# Interface substitutions in a nanobody against a YCII-related protein

A site that places nonpolar side chains beside charged ones poses a double problem: a binder must cover the former without stripping the latter of water and leaving them unpaired. The target, a YCII-related domain-containing protein from Rhodopseudomonas, presented such a surface, formed mostly by helices.

Target sequence: MTDATKQKFLVLYLIPAAVVADWVKTDPAIREPEEQKMQAAWGKWMGEHAAMIVGTEVGGKTKRITASGVSDISNDIMLYSFVEAQSHEAAALAFKDHPHLQIPQSSIEVMLVKPMGGM

Starting nanobody: DVQLVESGGGLVQPGGSLRLSCAASESNFAFTSIAWYRQGPGEQRELVAVIGMFDATEYADSVKGRFTISRDNAKNMVYLLMSNLRPEDTAVYYCNRDDSGPWGQGTQVTVSS

The two are predicted to dock like this:
Amino acid sequence: MTDATKQKFLVLYLIPAAVVADWVKTDPAIREPEEQKMQAAWGKWMGEHAAMIVGTEVGGKTKRITASGVSDISNDIMLYSFVEAQSHEAAALAFKDHPHLQIPQSSIEVMLVKPMGGM
Amino acid sequence: DVQLVESGGGLVQPGGSLRLSCAASESNFAFTSIAWYRQGPGEQRELVAVIGMFDATEYADSVKGRFTISRDNAKNMVYLLMSNLRPEDTAVYYCNRDDSGPWGQGTQVTVSS
Repeated sequence: MTDATKQKFLVLYLIPAAVVADWVKTDPAIREPEEQKMQAAWGKWMGEHAAMIVGTEVGGKTKRITASGVSDISNDIMLYSFVEAQSHEAAALAFKDHPHLQIPQSSIEVMLVKPMGGM
Repeated sequence: DVQLVESGGGLVQPGGSLRLSCAASESNFAFTSIAWYRQGPGEQRELVAVIGMFDATEYADSVKGRFTISRDNAKNMVYLLMSNLRPEDTAVYYCNRDDSGPWGQGTQVTVSS
């Protein structure tokens, strides 16, 4: 079934938390033009790849839960997307020149996802 | 090209709370750092708080622990929740992408009995 070959992937956009913390302290005269460039580059990339993208959301405050309780943490996950593609390799290659990768120490992880159920 | 409009100021008693709003005209807001500044009577404008990409924040020492900056990207809004207000917090509050202007009209906060 040709229609059944499309696969779904969770895409994680990663930056070390310290890099983000340092950026917010940067002189606004330096920071603001670079943020405009990144916003424009993301908009362009998203428009060019709109057909594969199911959704994208920005991560926020994070609570961690363990047997000992609940705590506030930071993790390295800045945004995530769900995308669809014909293969894992095709999904990964689509992100090769993604603007996120221009950020120092950044990376993108493309993870195959499947329904949890036994059906 | 981004216009920023401040609102939510008012008169409040010491110890009270107030939430300021900064409305942006730009529809793609997620990568923009926005800062709140304030200028008291006869004083220079000073940085109060910054919220950057991915909700990274920084606060002036004088407001740390009392003020919280936050963002709603779907509404293109930045908020400053001010708690435990003191008379020295009386000022016109401004939001901006940088520290050079142009500046909006601001929103007046007055902390007085």

All structures and effects on binding were computed predictions, not laboratory measurements. Residues were numbered sequentially along each chain, without an antibody scheme. Each mutant was compared with the template, the best design at that point.

## The CDR loops and the target helices

In this binder, A30F/G52A did not appreciably alter predicted binding. Binder F30 and A52 turned glancing contacts with target V58 and V24, respectively, into nonpolar packing. The contacts did not explain the lack of benefit, and the template was kept.

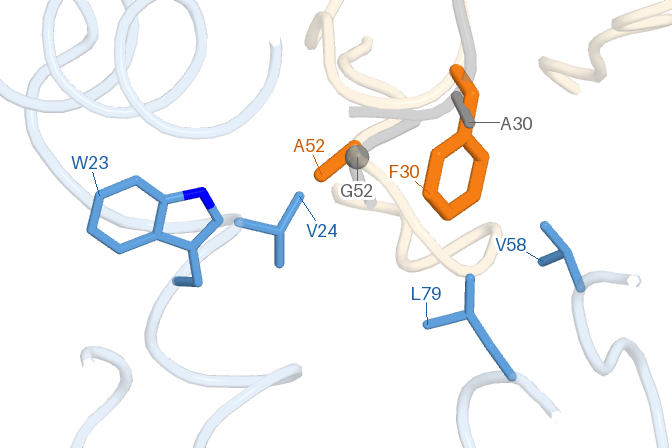
A30F/G52A near target V24 and V58, with old side chains gray, new ones orange and target residues blue. Here and below, any dashes link polar atoms that lie close in one sampled model; the text goes by what most predictions agree on, which may be fewer bonds.

F29S/R97Y was evaluated for its effect on binding, and the prediction was unfavorable. Binder S29 gained a hydrogen bond to target Q39, while binder T32 lost its own. Binder Y97 still lay against target E32 but could not replace the arginine's salt bridge, a plausible cause of the decline.

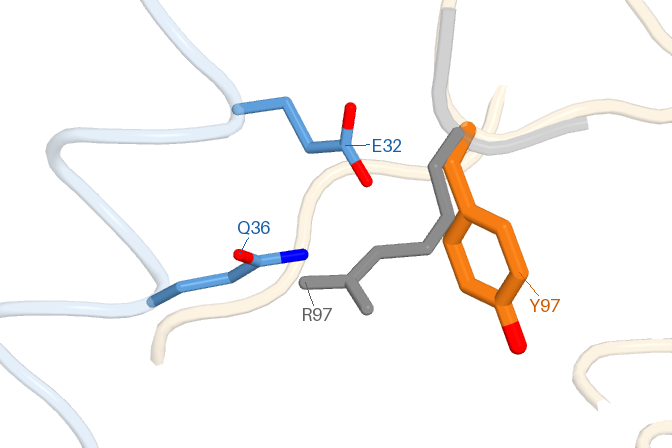
R97Y beside target E32 and Q36.

For S33Y/G52Q, the computed reading was a probable large loss in affinity. Binder S33 had hydrogen-bonded to target R31 and E35, and binder G52 had grazed target V24. The mutant could not be placed reliably, so crowding by the larger side chains remained an inference.

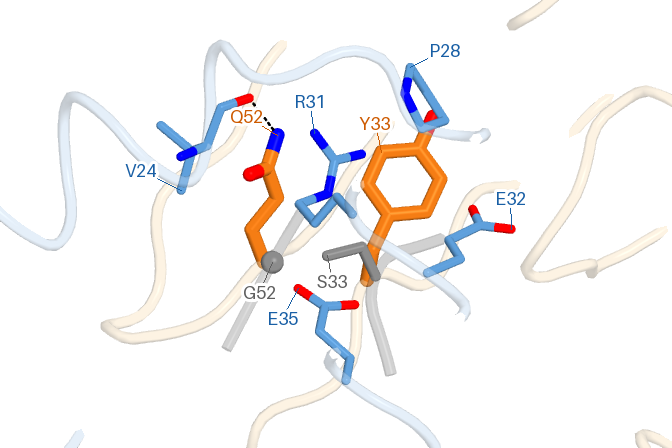
S33Y/G52Q with target V24, R31 and E35.

With S33D/D98I included, the binder was expected to fall far below the template. Replacing binder D98 removed a negative charge near target E32, but D33 introduced one where serine had bonded to target E35. Repulsion was possible, although no dependable complex emerged.

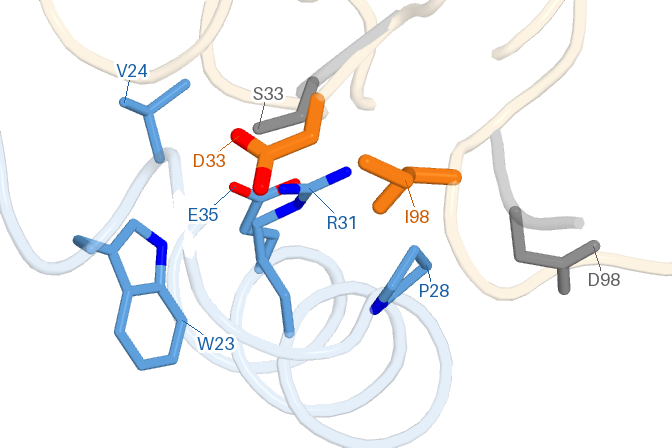
S33D/D98I laid onto the template's pose, near target P28, R31 and E35.

F29I/G52A was predicted to make the binder no better or worse. Binder I29 gave up a marginal contact with target Q39. Binder A52 and E58 settled against target V24 as binder V50 left it, perhaps an even exchange. The starting design remained the template.

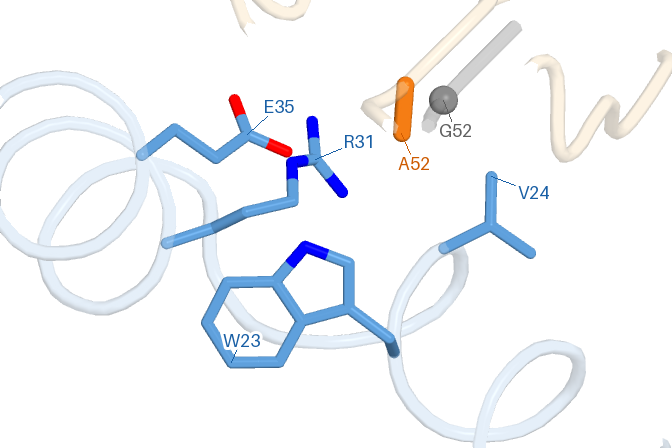
G52A with target W23, V24, R31 and E35.

## Around target Q39 and V24

In this binder, N28L/T32L/A56P boosted predicted binding, and the mutant became the template. Binder N28 and T32 had both hydrogen-bonded to target Q39. L28 instead rested against target Q39 and W42, while L32 made only light contact. Binder P56 kept the alanine's contacts with target V20 and V24 and added target A21, possibly also stiffening CDR2.

Elsewhere, binder S27 gained a backbone hydrogen bond to target Q39, binder E58 a salt bridge to target K25, and binder D99 a contact with target P28. No single substitution could be credited.

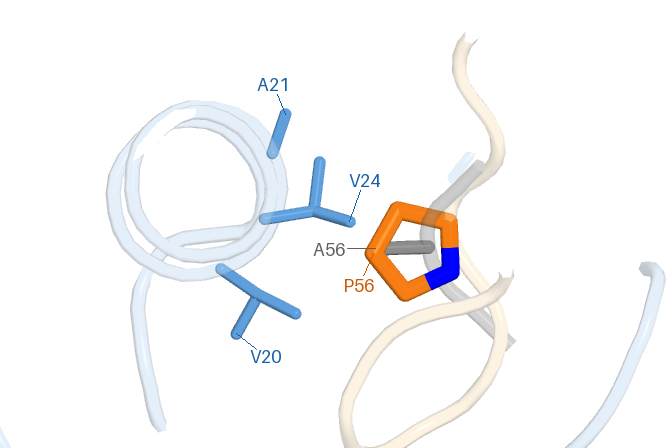
A56P beside target V20, A21 and V24.

S33N/M53R/D99K was evaluated, and the computed call was strongly unfavorable. Binder M53 had lain against target W23, so arginine may have brought charge into a nonpolar contact. The hydrogen bonds of binder S33 and the contact of binder D99 with target P28 were also at risk, but the mutant's placement was too uncertain to tell.

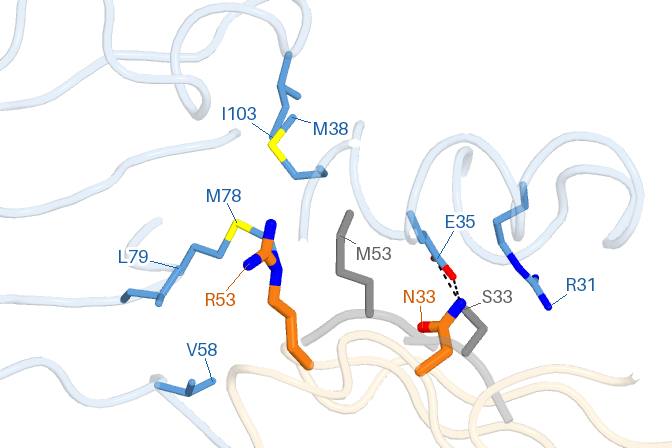
M53R and S33N with target R31, E35, M38 and M78.

The modelled reading of L28I/L32Y was a probable loss in affinity. Binder Y32 spread across target E35, Q36 and Q39, but binder I28 lost the leucine's hold on target Q39 and W42. Isoleucine branches closer to the backbone and may have fitted less well, though the tyrosine could also have been responsible.

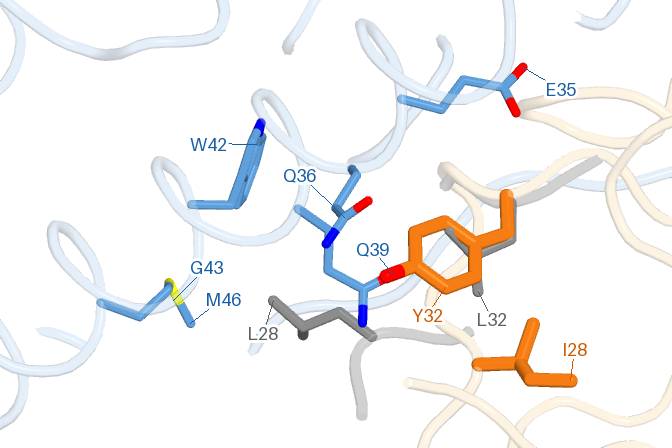
L28I/L32Y with target E35, Q36, Q39 and W42.

## The nonpolar surface across helix and strands

With A30F/G52A included, the binder was expected to outbind the template, and both substitutions were carried forward. Binder F30 kept the alanine's contact with target V58, and the methyl group of binder A52 met target V24. Binder L32 and M53 now lay against target E35, with M53 adding a backbone hydrogen bond, although binder L28 and P56 each lost some packing. The same pair had been neutral earlier, so its value apparently depended on the N28L/T32L/A56P background.

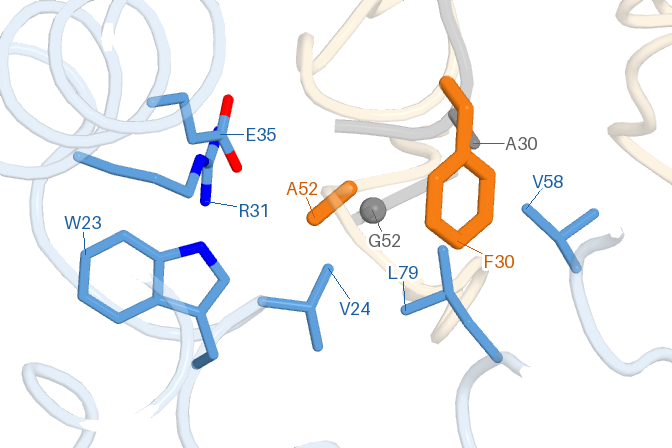
A30F/G52A with target V24, E35, V58 and L79.

F29I/F54W was predicted to make the nanobody bind better, and this mutant became the template. Neither side chain at binder position 29 touched the target steadily. Binder W54 retained target I15, V20, M78 and I103 and exchanged target L79 for W23, while binder F30 reached target M78. The larger indole probably filled this nonpolar hollow more completely, although it was not tested alone.

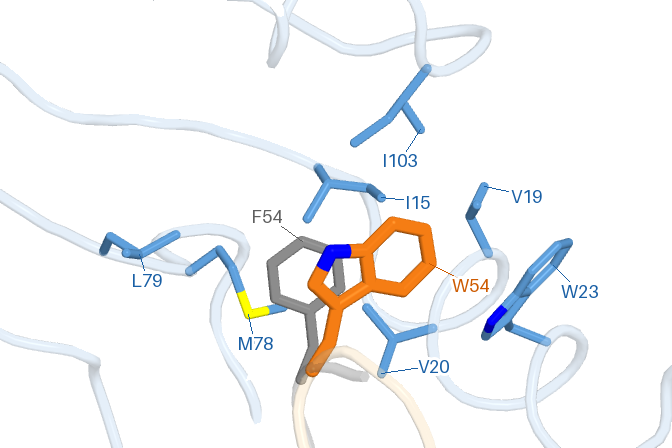
F54W among target I15, V20, W23, M78, L79 and I103.

## CDR1 and CDR2 beside the charged residues

In this binder, S33Q/T57Y sharply reduced predicted binding. Binder T57 had only brushed target V24, whereas binder S33 had bonded to target R31 and E35. No trustworthy pose resulted, but glutamine, though polar, may have been too long to reproduce the serine's geometry.

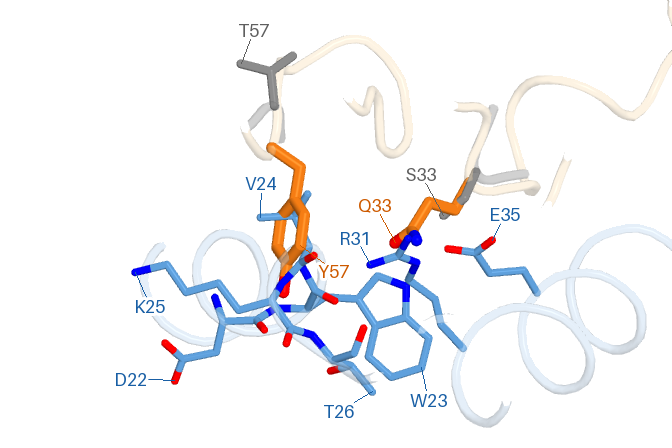
S33Q/T57Y laid onto the template's pose, near target V24, R31 and E35.

F31L/A52K was evaluated, and the prediction was strongly unfavorable. The ring of binder F31 had sat against target M38, Q39 and W42, and binder A52 against target V24. Leucine offered less surface, and lysine put a long, charged chain where a methyl had fitted. Either might explain why no convincing complex formed.

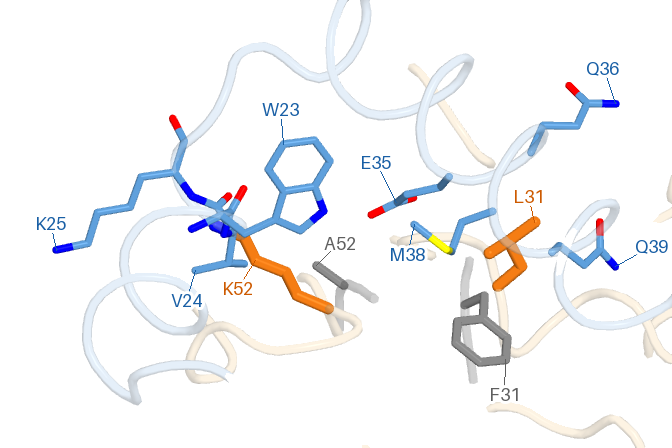
F31L/A52K laid onto the template's pose, near target V24, M38 and Q39.

For L32Q/E58L, the computed reading was a probable steep loss in affinity. The binder shifted: its residue 32 left target E35 and Q39 and only skimmed target V58, while its residue 58 lost target V24 and K25. Binder R97 also lost its salt bridges to target E32 and E35. Removing an acid beside target K25 may have contributed to the shift.

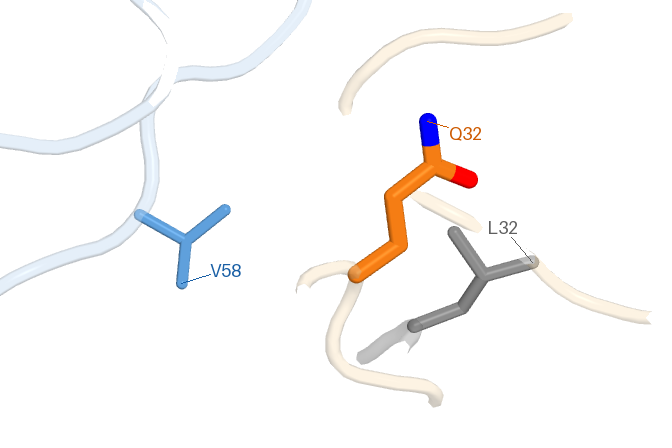
L32Q near target V58, with the template laid onto the mutant's pose.

With L32G/W54F/D98H included, the binder was expected to underperform the template by a wide margin. Glycine removed the side chain that had covered target E35 and Q39, perhaps loosening CDR1, whereas binder D98 had scarcely met the target. The mutant had no reliable placement, which W54F alone seemed unlikely to explain, since earlier templates had carried phenylalanine.

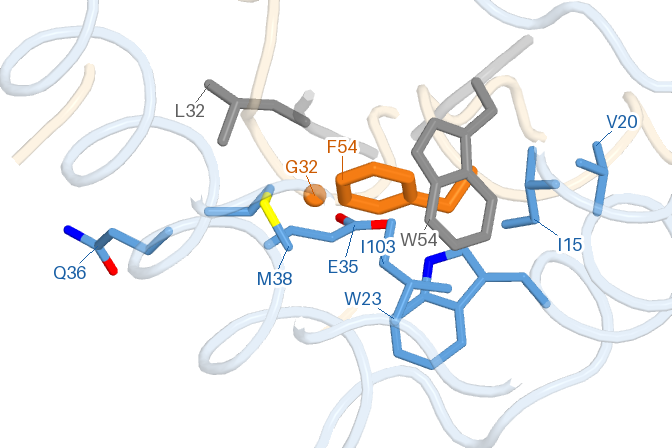
W54F and L32G laid onto the template's pose, near target V20, W23 and E35.

S33L/T57I was predicted to make the nanobody bind far worse. Leucine had no hydroxyl to offer target R31 and E35, and the replaced binder T57 had made little contact. Lost hydrogen bonding seemed the likelier cause, though no firm pose supported this.

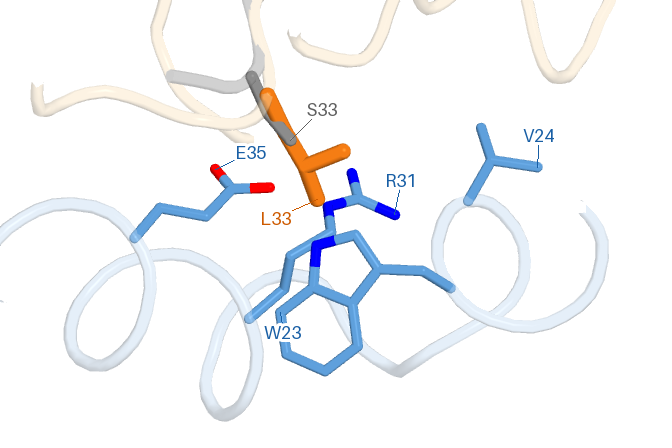
S33L laid onto the template's pose, near target R31 and E35.

In this binder, S27T/S33D/E58N greatly reduced predicted binding. Binder T27 preserved the backbone hydrogen bond to target Q39, and binder N58 kept target V24 but lost K25. Binder D33 formed a salt bridge with target R31 yet sat close to target E32 and E35, while binder R97 lost its bridge to E32. Repulsion from the neighboring acids may have outweighed the new ion pair.

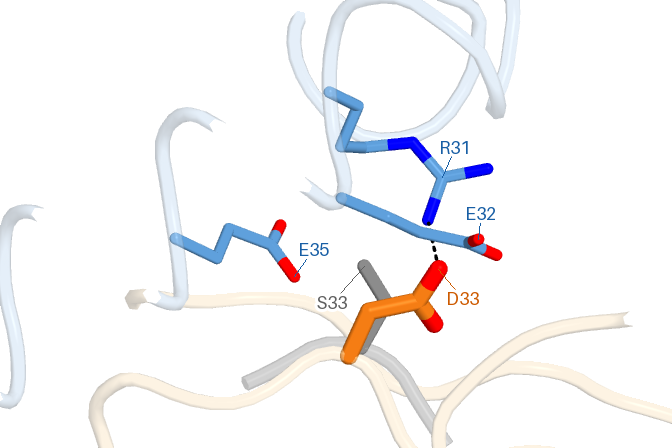
S33D with target R31, E32 and E35.

## The interface as a whole

The best design carried N28L/F29I/A30F/T32L/G52A/F54W/A56P. It was predicted to bind far better than the start, with a confidently modelled interface.

Final nanobody: DVQLVESGGGLVQPGGSLRLSCAASESLIFFLSIAWYRQGPGEQRELVAVIAMWDPTEYADSVKGRFTISRDNAKNMVYLLMSNLRPEDTAVYYCNRDDSGPWGQGTQVTVSS

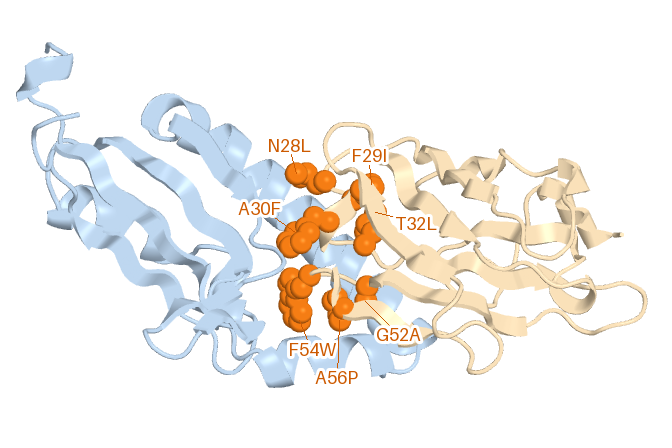
The final complex, with the target pale blue, the binder pale orange and side chains that differ from the start as orange spheres.

The predictions favored large nonpolar side chains over the target's hydrophobic surface: binder F30 on target V58, M78 and L79, binder F31 on target M38 and W42, and binder M53 and W54 around target W23. Compact binder A52 and P56 suited target V24. Leucines at binder positions 28 and 32 accompanied a predicted gain, although L28 was not among the final contacts.

At the charged residues, the predictions favored a small, neutral serine at binder position 33 for target R31 and E35, binder R97 for target E32 and E35, and binder E58 beside target K25. Every mutant that replaced S33 fared far worse, though each carried other substitutions. With the same caveat, the predictions argued against long side chains at binder position 52, removing the ring at 31, replacing the leucine at 32, and neutralizing 58 or 97.